Scientist: What surface does this minibinder cover on its target, a PadR family transcriptional regulator from Paludibaculum?

Target: MPPQNSAQTALDLLILTLLDRRGPLHGYAIANFIEDLSDEALKVEEGSLYPALHRMEEKGWVAAEWTITGSKRRARQYSITHGGQSQLSAETQRWAGFSLGVARVLQQA

Starting binder: SREEAAAEVVSLFVNGRAEEGAALARRVVRERARDPEELEEALGNAAIFLDELEEAVREGDTEEIAKLRKGFVRLLRSLPN

Co-folded model of the target and the binder:
Amino acid sequence: MPPQNSAQTALDLLILTLLDRRGPLHGYAIANFIEDLSDEALKVEEGSLYPALHRMEEKGWVAAEWTITGSKRRARQYSITHGGQSQLSAETQRWAGFSLGVARVLQQA
Amino acid sequence: SREEAAAEVVSLFVNGRAEEGAALARRVVRERARDPEELEEALGNAAIFLDELEEAVREGDTEEIAKLRKGFVRLLRSLPN
């Protein structure tokens, strides 16, 4: 698995965390937060964000709606649902287990 | 390149040519989207960027302008072309 899949492996966790803590966001803002908050350590792979958002919408973890910008253009805004909050808890626990396992190998290798 | 397009859009706004910059941003987005639904969402994201860029330029917020330039590169990267 290439190292860049670690960003993709955690993409659902990152999206749900952002929507939970910052409220509704457009995909533009989601991508920016992931890369800015990680100080560019994480990259969202080309063409991966919107398929992930669509998949999460199909699963009922996020909802999308059209909003009106100041320039009268419609923009799609995503929000976390109740199902998304349950999934966020599951993804958080999975990541904690993963992170602990990696740390143990690195310490004992 | 995506970086060149973003730099040109920002340069146009900084130099008082915001309408030309907005037209360029929309044109670059149209060139990279492949279907109508993707295009509509991408144009909406571009509009958010353009609104924020206009405000950052008006306020002289050079740190925000630099962040917004990077954000537009990411928007273009999110498209398939």

Colleague: It covers several helices, nearby loops and adjoining strands, mainly using its third and fourth helices. The surface offers aromatic rings, an acidic patch and strand arginines. All structures and binding effects here are computed, not measured.

Scientist: The start is our incumbent, the design to beat. What do the binder swaps E41D+G44A+L68V+R74Q do?

Colleague: Binder E41 touches target Y50, R76 and Y78, G44 and L68 make glancing contacts, and R74 pairs with target E35, D36 and E40. Predicted binding is reduced. Neutral Q74 loses those salt bridges and shorter D41 loses both tyrosines, either of which could contribute.

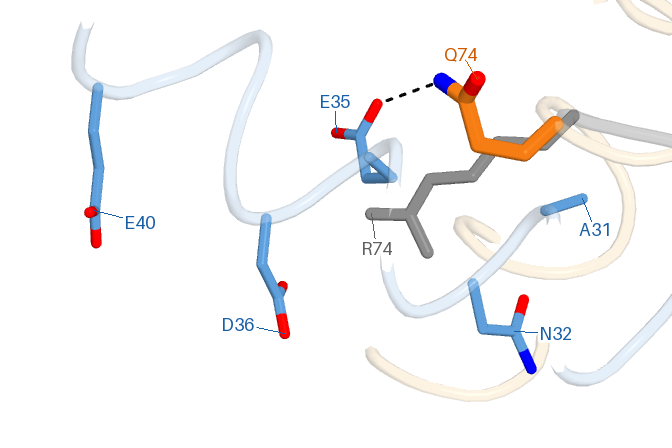
R74Q, with the old side chain gray, the new orange, and target N32, E35, D36 and E40 blue. Each close-up shows one of several predicted models, with close polar atoms joined by dashes; only those that persist from model to model count as bonds in the text.

Scientist: What about R30A+L43D+D51L+E52V?

Colleague: Binder R30 and L43 lie by target R73, D51 hydrogen-bonds to target G70's backbone, and E52 grazes target Y28. Predicted binding is greatly reduced. No reliable arrangement emerges, so contacts cannot tell us why.

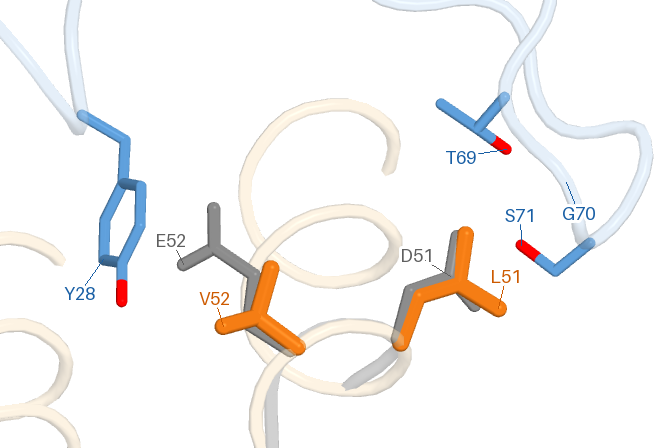
D51L+E52V laid onto the earlier pose, near target Y28, G70 and S71.

Scientist: And N45D+I48V?

Colleague: In helix three, N45 hydrogen-bonds to target Y50 and Y28's backbone, while I48 rests against target H26, Y28 and A75. Predicted binding is greatly improved, making this the incumbent. D45 keeps both bonds, V48 releases target A75, and binder E38 and A42 gain target Y50. Charged aspartate may accept those bonds more strongly, though neither swap is tested alone.

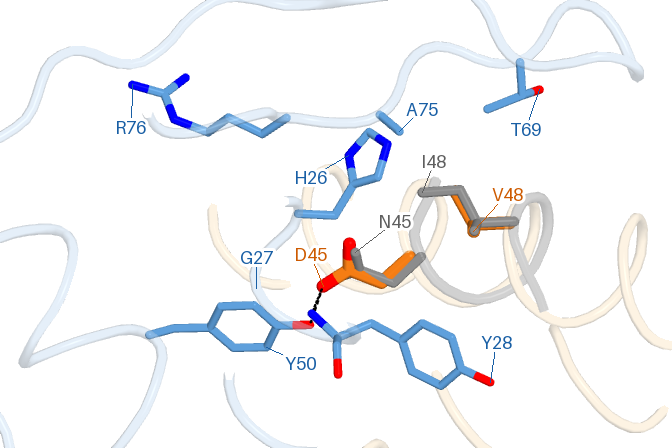
N45D+I48V among target H26, Y28, Y50 and A75.

Scientist: How does E38I+E40D+G44Y+L75F fare?

Colleague: Binder E38 and L75 touch target Y50 and Y28 respectively, E40 meets target W66 and R74, and G44 skims the strands. This mutant's predicted binding is sharply reduced. Y44 now occupies target W66 and R74, while D40 has no lasting contact. The bulky ring may displace a useful salt bridge.

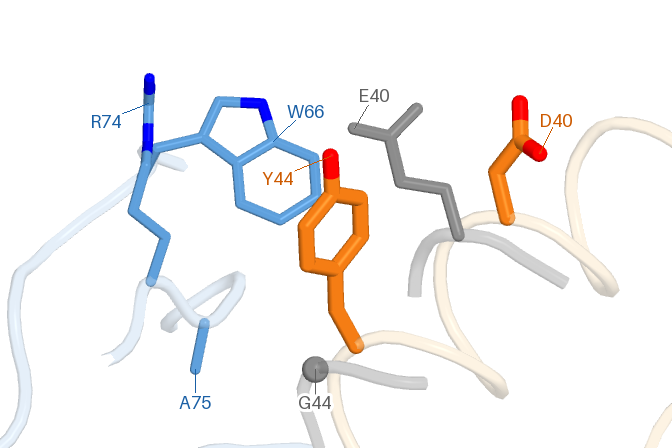
G44Y+E40D beside target W66, R74 and A75.

Scientist: What happens with E38I+S78I?

Colleague: Both old residues touch target Y50, and S78, in helix four, also meets target L49. Predicted binding is essentially unchanged, so the incumbent stays. I78 adds target A31 and V44 and gains a backbone bond to target G47 as binder R77 loses one. Gains and losses may cancel.

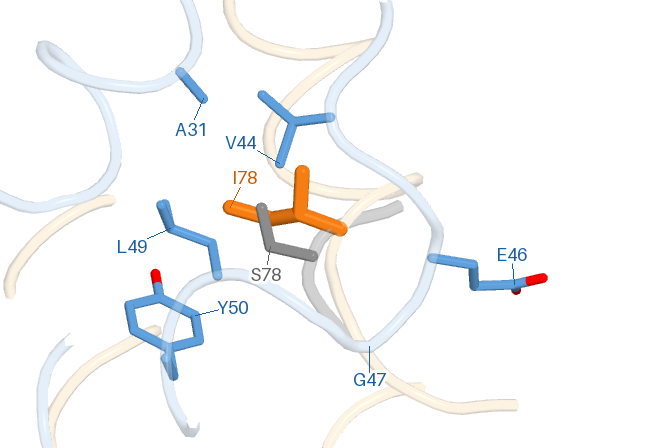
S78I among target A31, V44, G47, L49 and Y50.

Scientist: And E40Q+E41L+F72L+R74L?

Colleague: Binder E40 and R74 form salt bridges, E41 hydrogen-bonds to target H54 and Y78, and F72 brushes target Y28. Predicted binding is much reduced. L41 and L74 still lie against the target, but the bridges and hydrogen bonds vanish, suggesting that greasy contact cannot replace polar pairing here.

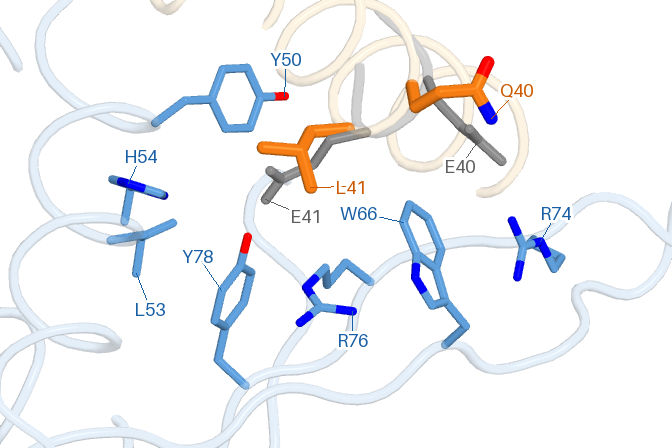
E41L+E40Q near target H54, W66, R74 and Y78.

Scientist: What about E40R+D45G?

Colleague: Binder E40 pairs with target R74, and D45 bonds to target Y28 and Y50. The swaps leave predicted binding heavily reduced, with no dependable placement. Plausibly, arginine repels the target arginine, while glycine removes the bonding side chain and loosens the helix.

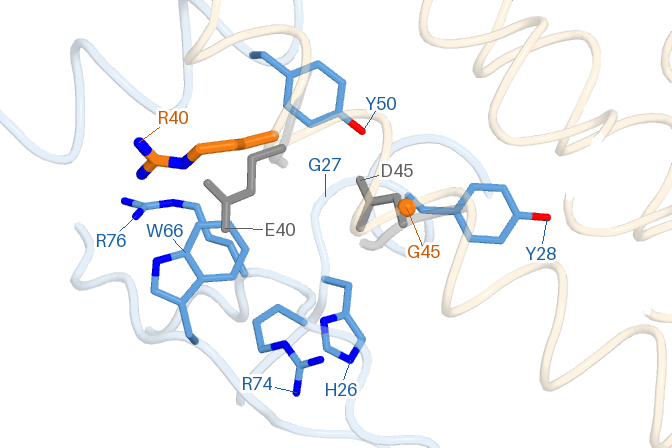
D45G+E40R with target Y28, Y50, W66 and R74.

Scientist: How about D45E+V48K+F49I+R74K?

Colleague: Binder D45, V48 and F49 surround target Y28, while R74 engages target N32 and the acidic patch. Predicted binding is greatly reduced, and the complex is too uncertain to read. Two swaps preserve charge but alter reach, and K48 puts charge where valine met aromatic rings; any could matter.

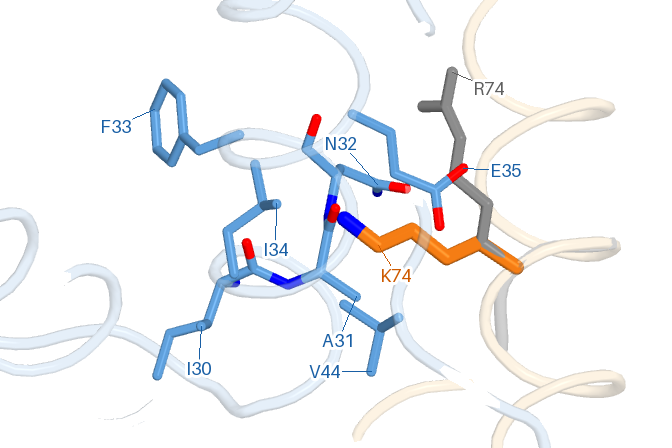
R74K laid onto the earlier pose, near target A31, N32 and E35.

Scientist: What does G44F+R77K do?

Colleague: Binder G44 skims the strands, and R77 pairs with target E35 and contacts target V44, E46 and G47. There is a large reduction in predicted binding. F44 presses against target W66, R74 and R76, binder E40 loses its partners, and K77 keeps only its backbone bond. Crowding and lost salt bridges are both plausible causes.

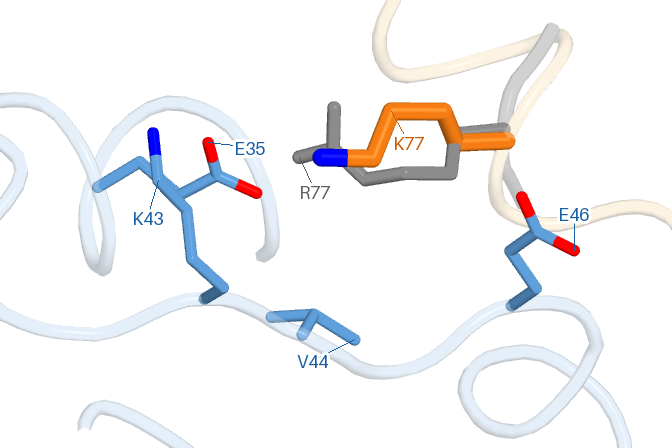
R77K beside target E35, K43, V44 and E46.

Scientist: And R2L+E38F+E41Y+L79E?

Colleague: Binder R2 pairs with target E46, and the other three touch target Y50, with E41 also bonding to target H54 and Y78. Predicted binding is strongly reduced. Y41 retains only target Y50, L2 disengages, and E79 merely grazes target G47. Lost polar links probably contribute.

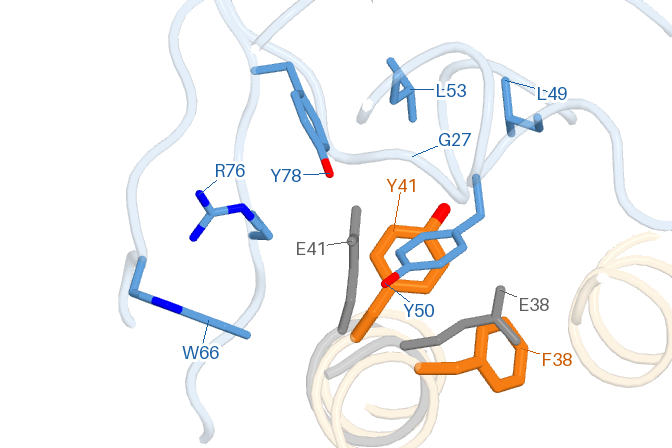
E41Y+E38F near target Y50, W66, R76 and Y78.

Scientist: What comes of G44Q+A47R+L75V+S78H?

Colleague: Binder G44 lies by the strands, A47 against target R73, L75 against target Y28, and S78 against target L49 and Y50. Predicted binding is greatly reduced, without a trustworthy complex. Repulsion between binder R47 and target R73 is one possibility.

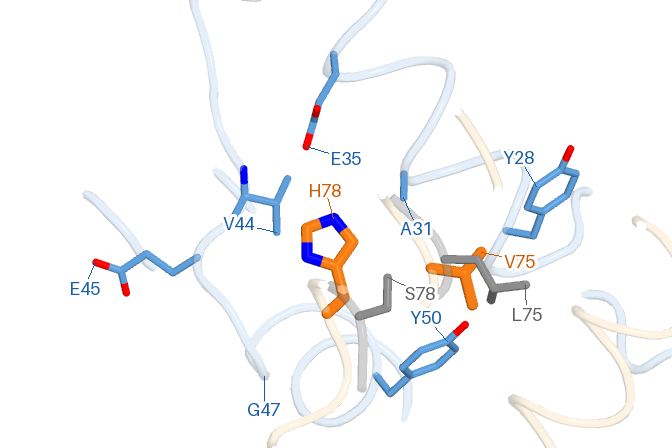
S78H+L75V with target Y28, A31, V44 and Y50.

Scientist: How does A47S+V48L+E64R+S78L compare?

Colleague: Binder A47 touches target R73, V48 target H26 and Y28, and S78 target L49 and Y50; E64 has no regular partner. Predicted binding is improved, and this mutant becomes the incumbent. S47 hydrogen-bonds to target T69 and S71, L48 trades target Y28 for T69 and A75, and L78 adds target A31. The new hydroxyl and larger nonpolar side chains may share the credit.

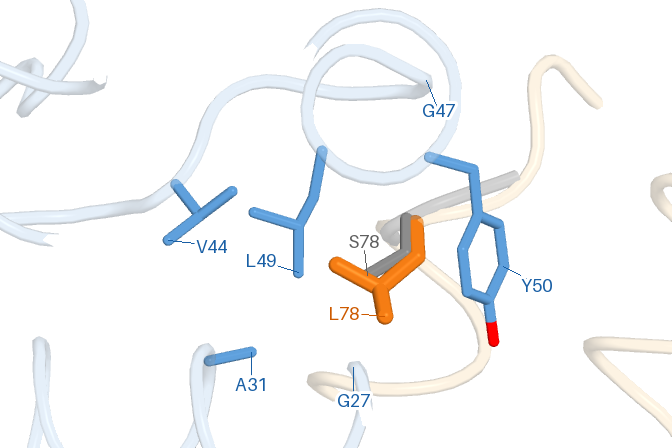
S78L among target A31, L49 and Y50.

Scientist: What about R26Q+D45N+L48S+R74H?

Colleague: Binder R26 sits against like-charged target R73, D45 bonds to target Y28 and Y50, L48 covers target H26, T69 and A75, and R74 bridges the acidic patch. Predicted binding ends up sharply reduced, with the placement unresolved. Serine offers less packing surface, and short, mostly neutral histidine probably cannot replace arginine.

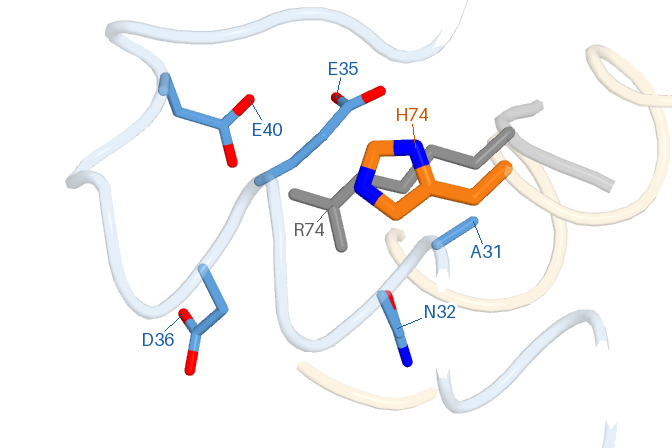
R74H beside target N32, E35, D36 and E40.

Scientist: And L68A+L78I?

Colleague: Binder L68 brushes target Y28, while L78 meets target A31, L49 and Y50. Predicted binding is about unchanged, and neither swap is kept. I78 trades target A31 for V44 and takes over binder R77's backbone bond to target G47, apparently an even exchange.

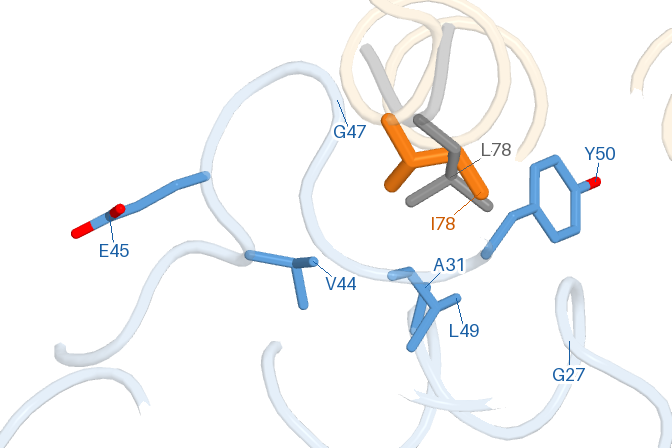
L78I among target A31, V44, G47, L49 and Y50.

Scientist: What happens with E40Y+E41M+G44Q+G71W?

Colleague: The binder glutamates make polar links to target R74, H54 and Y78, while both glycines scarcely reach the target. Predicted binding is much reduced. Q44 meets target W66 and W71 meets target Y28 and N32, but those polar links disappear, along with binder S47's hydrogen bonds. Added bulk seems poor compensation.

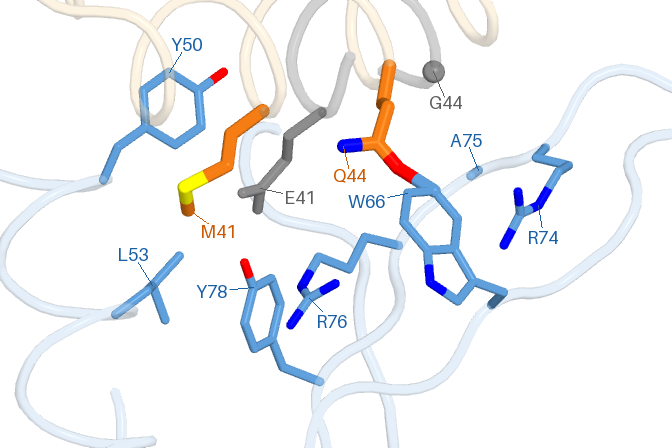
E41M+G44Q near target Y50, W66, R76 and Y78.

Scientist: How about L50R+L68A+L78M+N81Q?

Colleague: Binder L78 rests on target A31, L49 and Y50, L68 and N81 graze target Y28 and E46 respectively, and L50 has no lasting contact. With these swaps predicted binding is improved, giving a new incumbent. M78 keeps leucine's partners and adds target G27 and Y28, and binder L48 also reaches that tyrosine. Flexible methionine may fit this hollow better. The other swapped residues make little contact, though indirect effects remain possible.

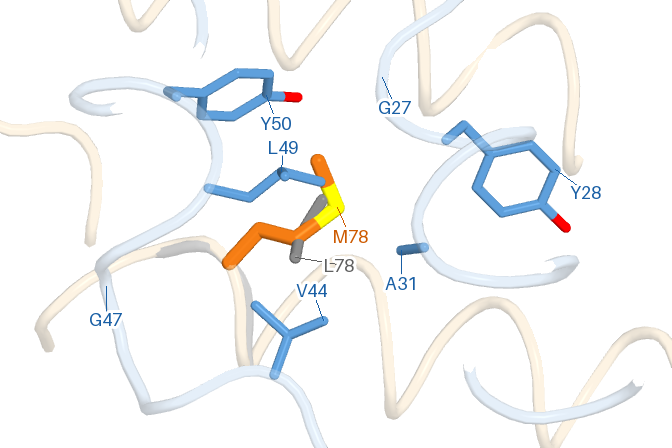
L78M among target G27, Y28, A31, L49 and Y50.

Scientist: Which design is best overall?

Colleague: That mutant, whose predicted binding is greatly improved over the start. It carries N45D+A47S+I48L+L50R+E64R+L68A+S78M+N81Q, and its interface is modelled with confidence.

Final binder: SREEAAAEVVSLFVNGRAEEGAALARRVVRERARDPEELEEALGDASLFRDELEEAVREGDTERIAKARKGFVRLLRMLPQ

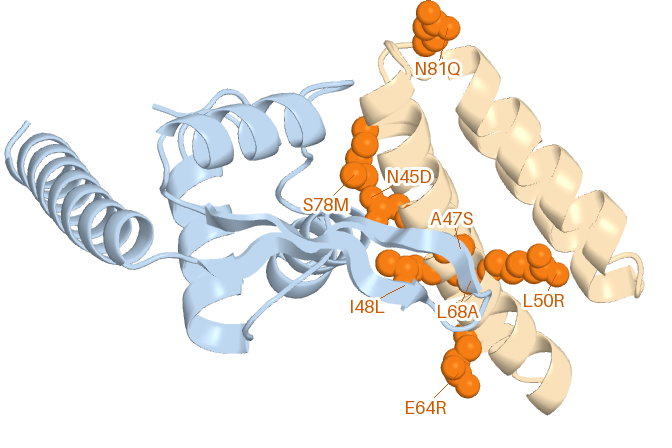
The final complex, with the target pale blue, the binder pale orange, and side chains differing from the start as orange spheres.

Scientist: So what does this target want from a binder?

Colleague: The predictions favor snug packing around target Y28 and Y50, framed by polar pairs. On binder helix three, that means aspartate at 45 bonding to both, glutamate at 40 for target W66 and R74, and glutamate at 41 for target H54 and Y78. Serine at 47 and leucine at 48 suit the surface around target T69.

On helix four, they favor arginines at 74 and 77 facing the acidic patch, leucine at 75 against target Y28, and a flexible nonpolar side chain at 78, where mutants with isoleucine bring no gain.

They disfavor stripping those charges or trading polar links for bulk. Binder 44 seems best left as glycine, since every mutant enlarging it has reduced predicted binding. Because the swaps always come in groups, each single-position preference remains an inference.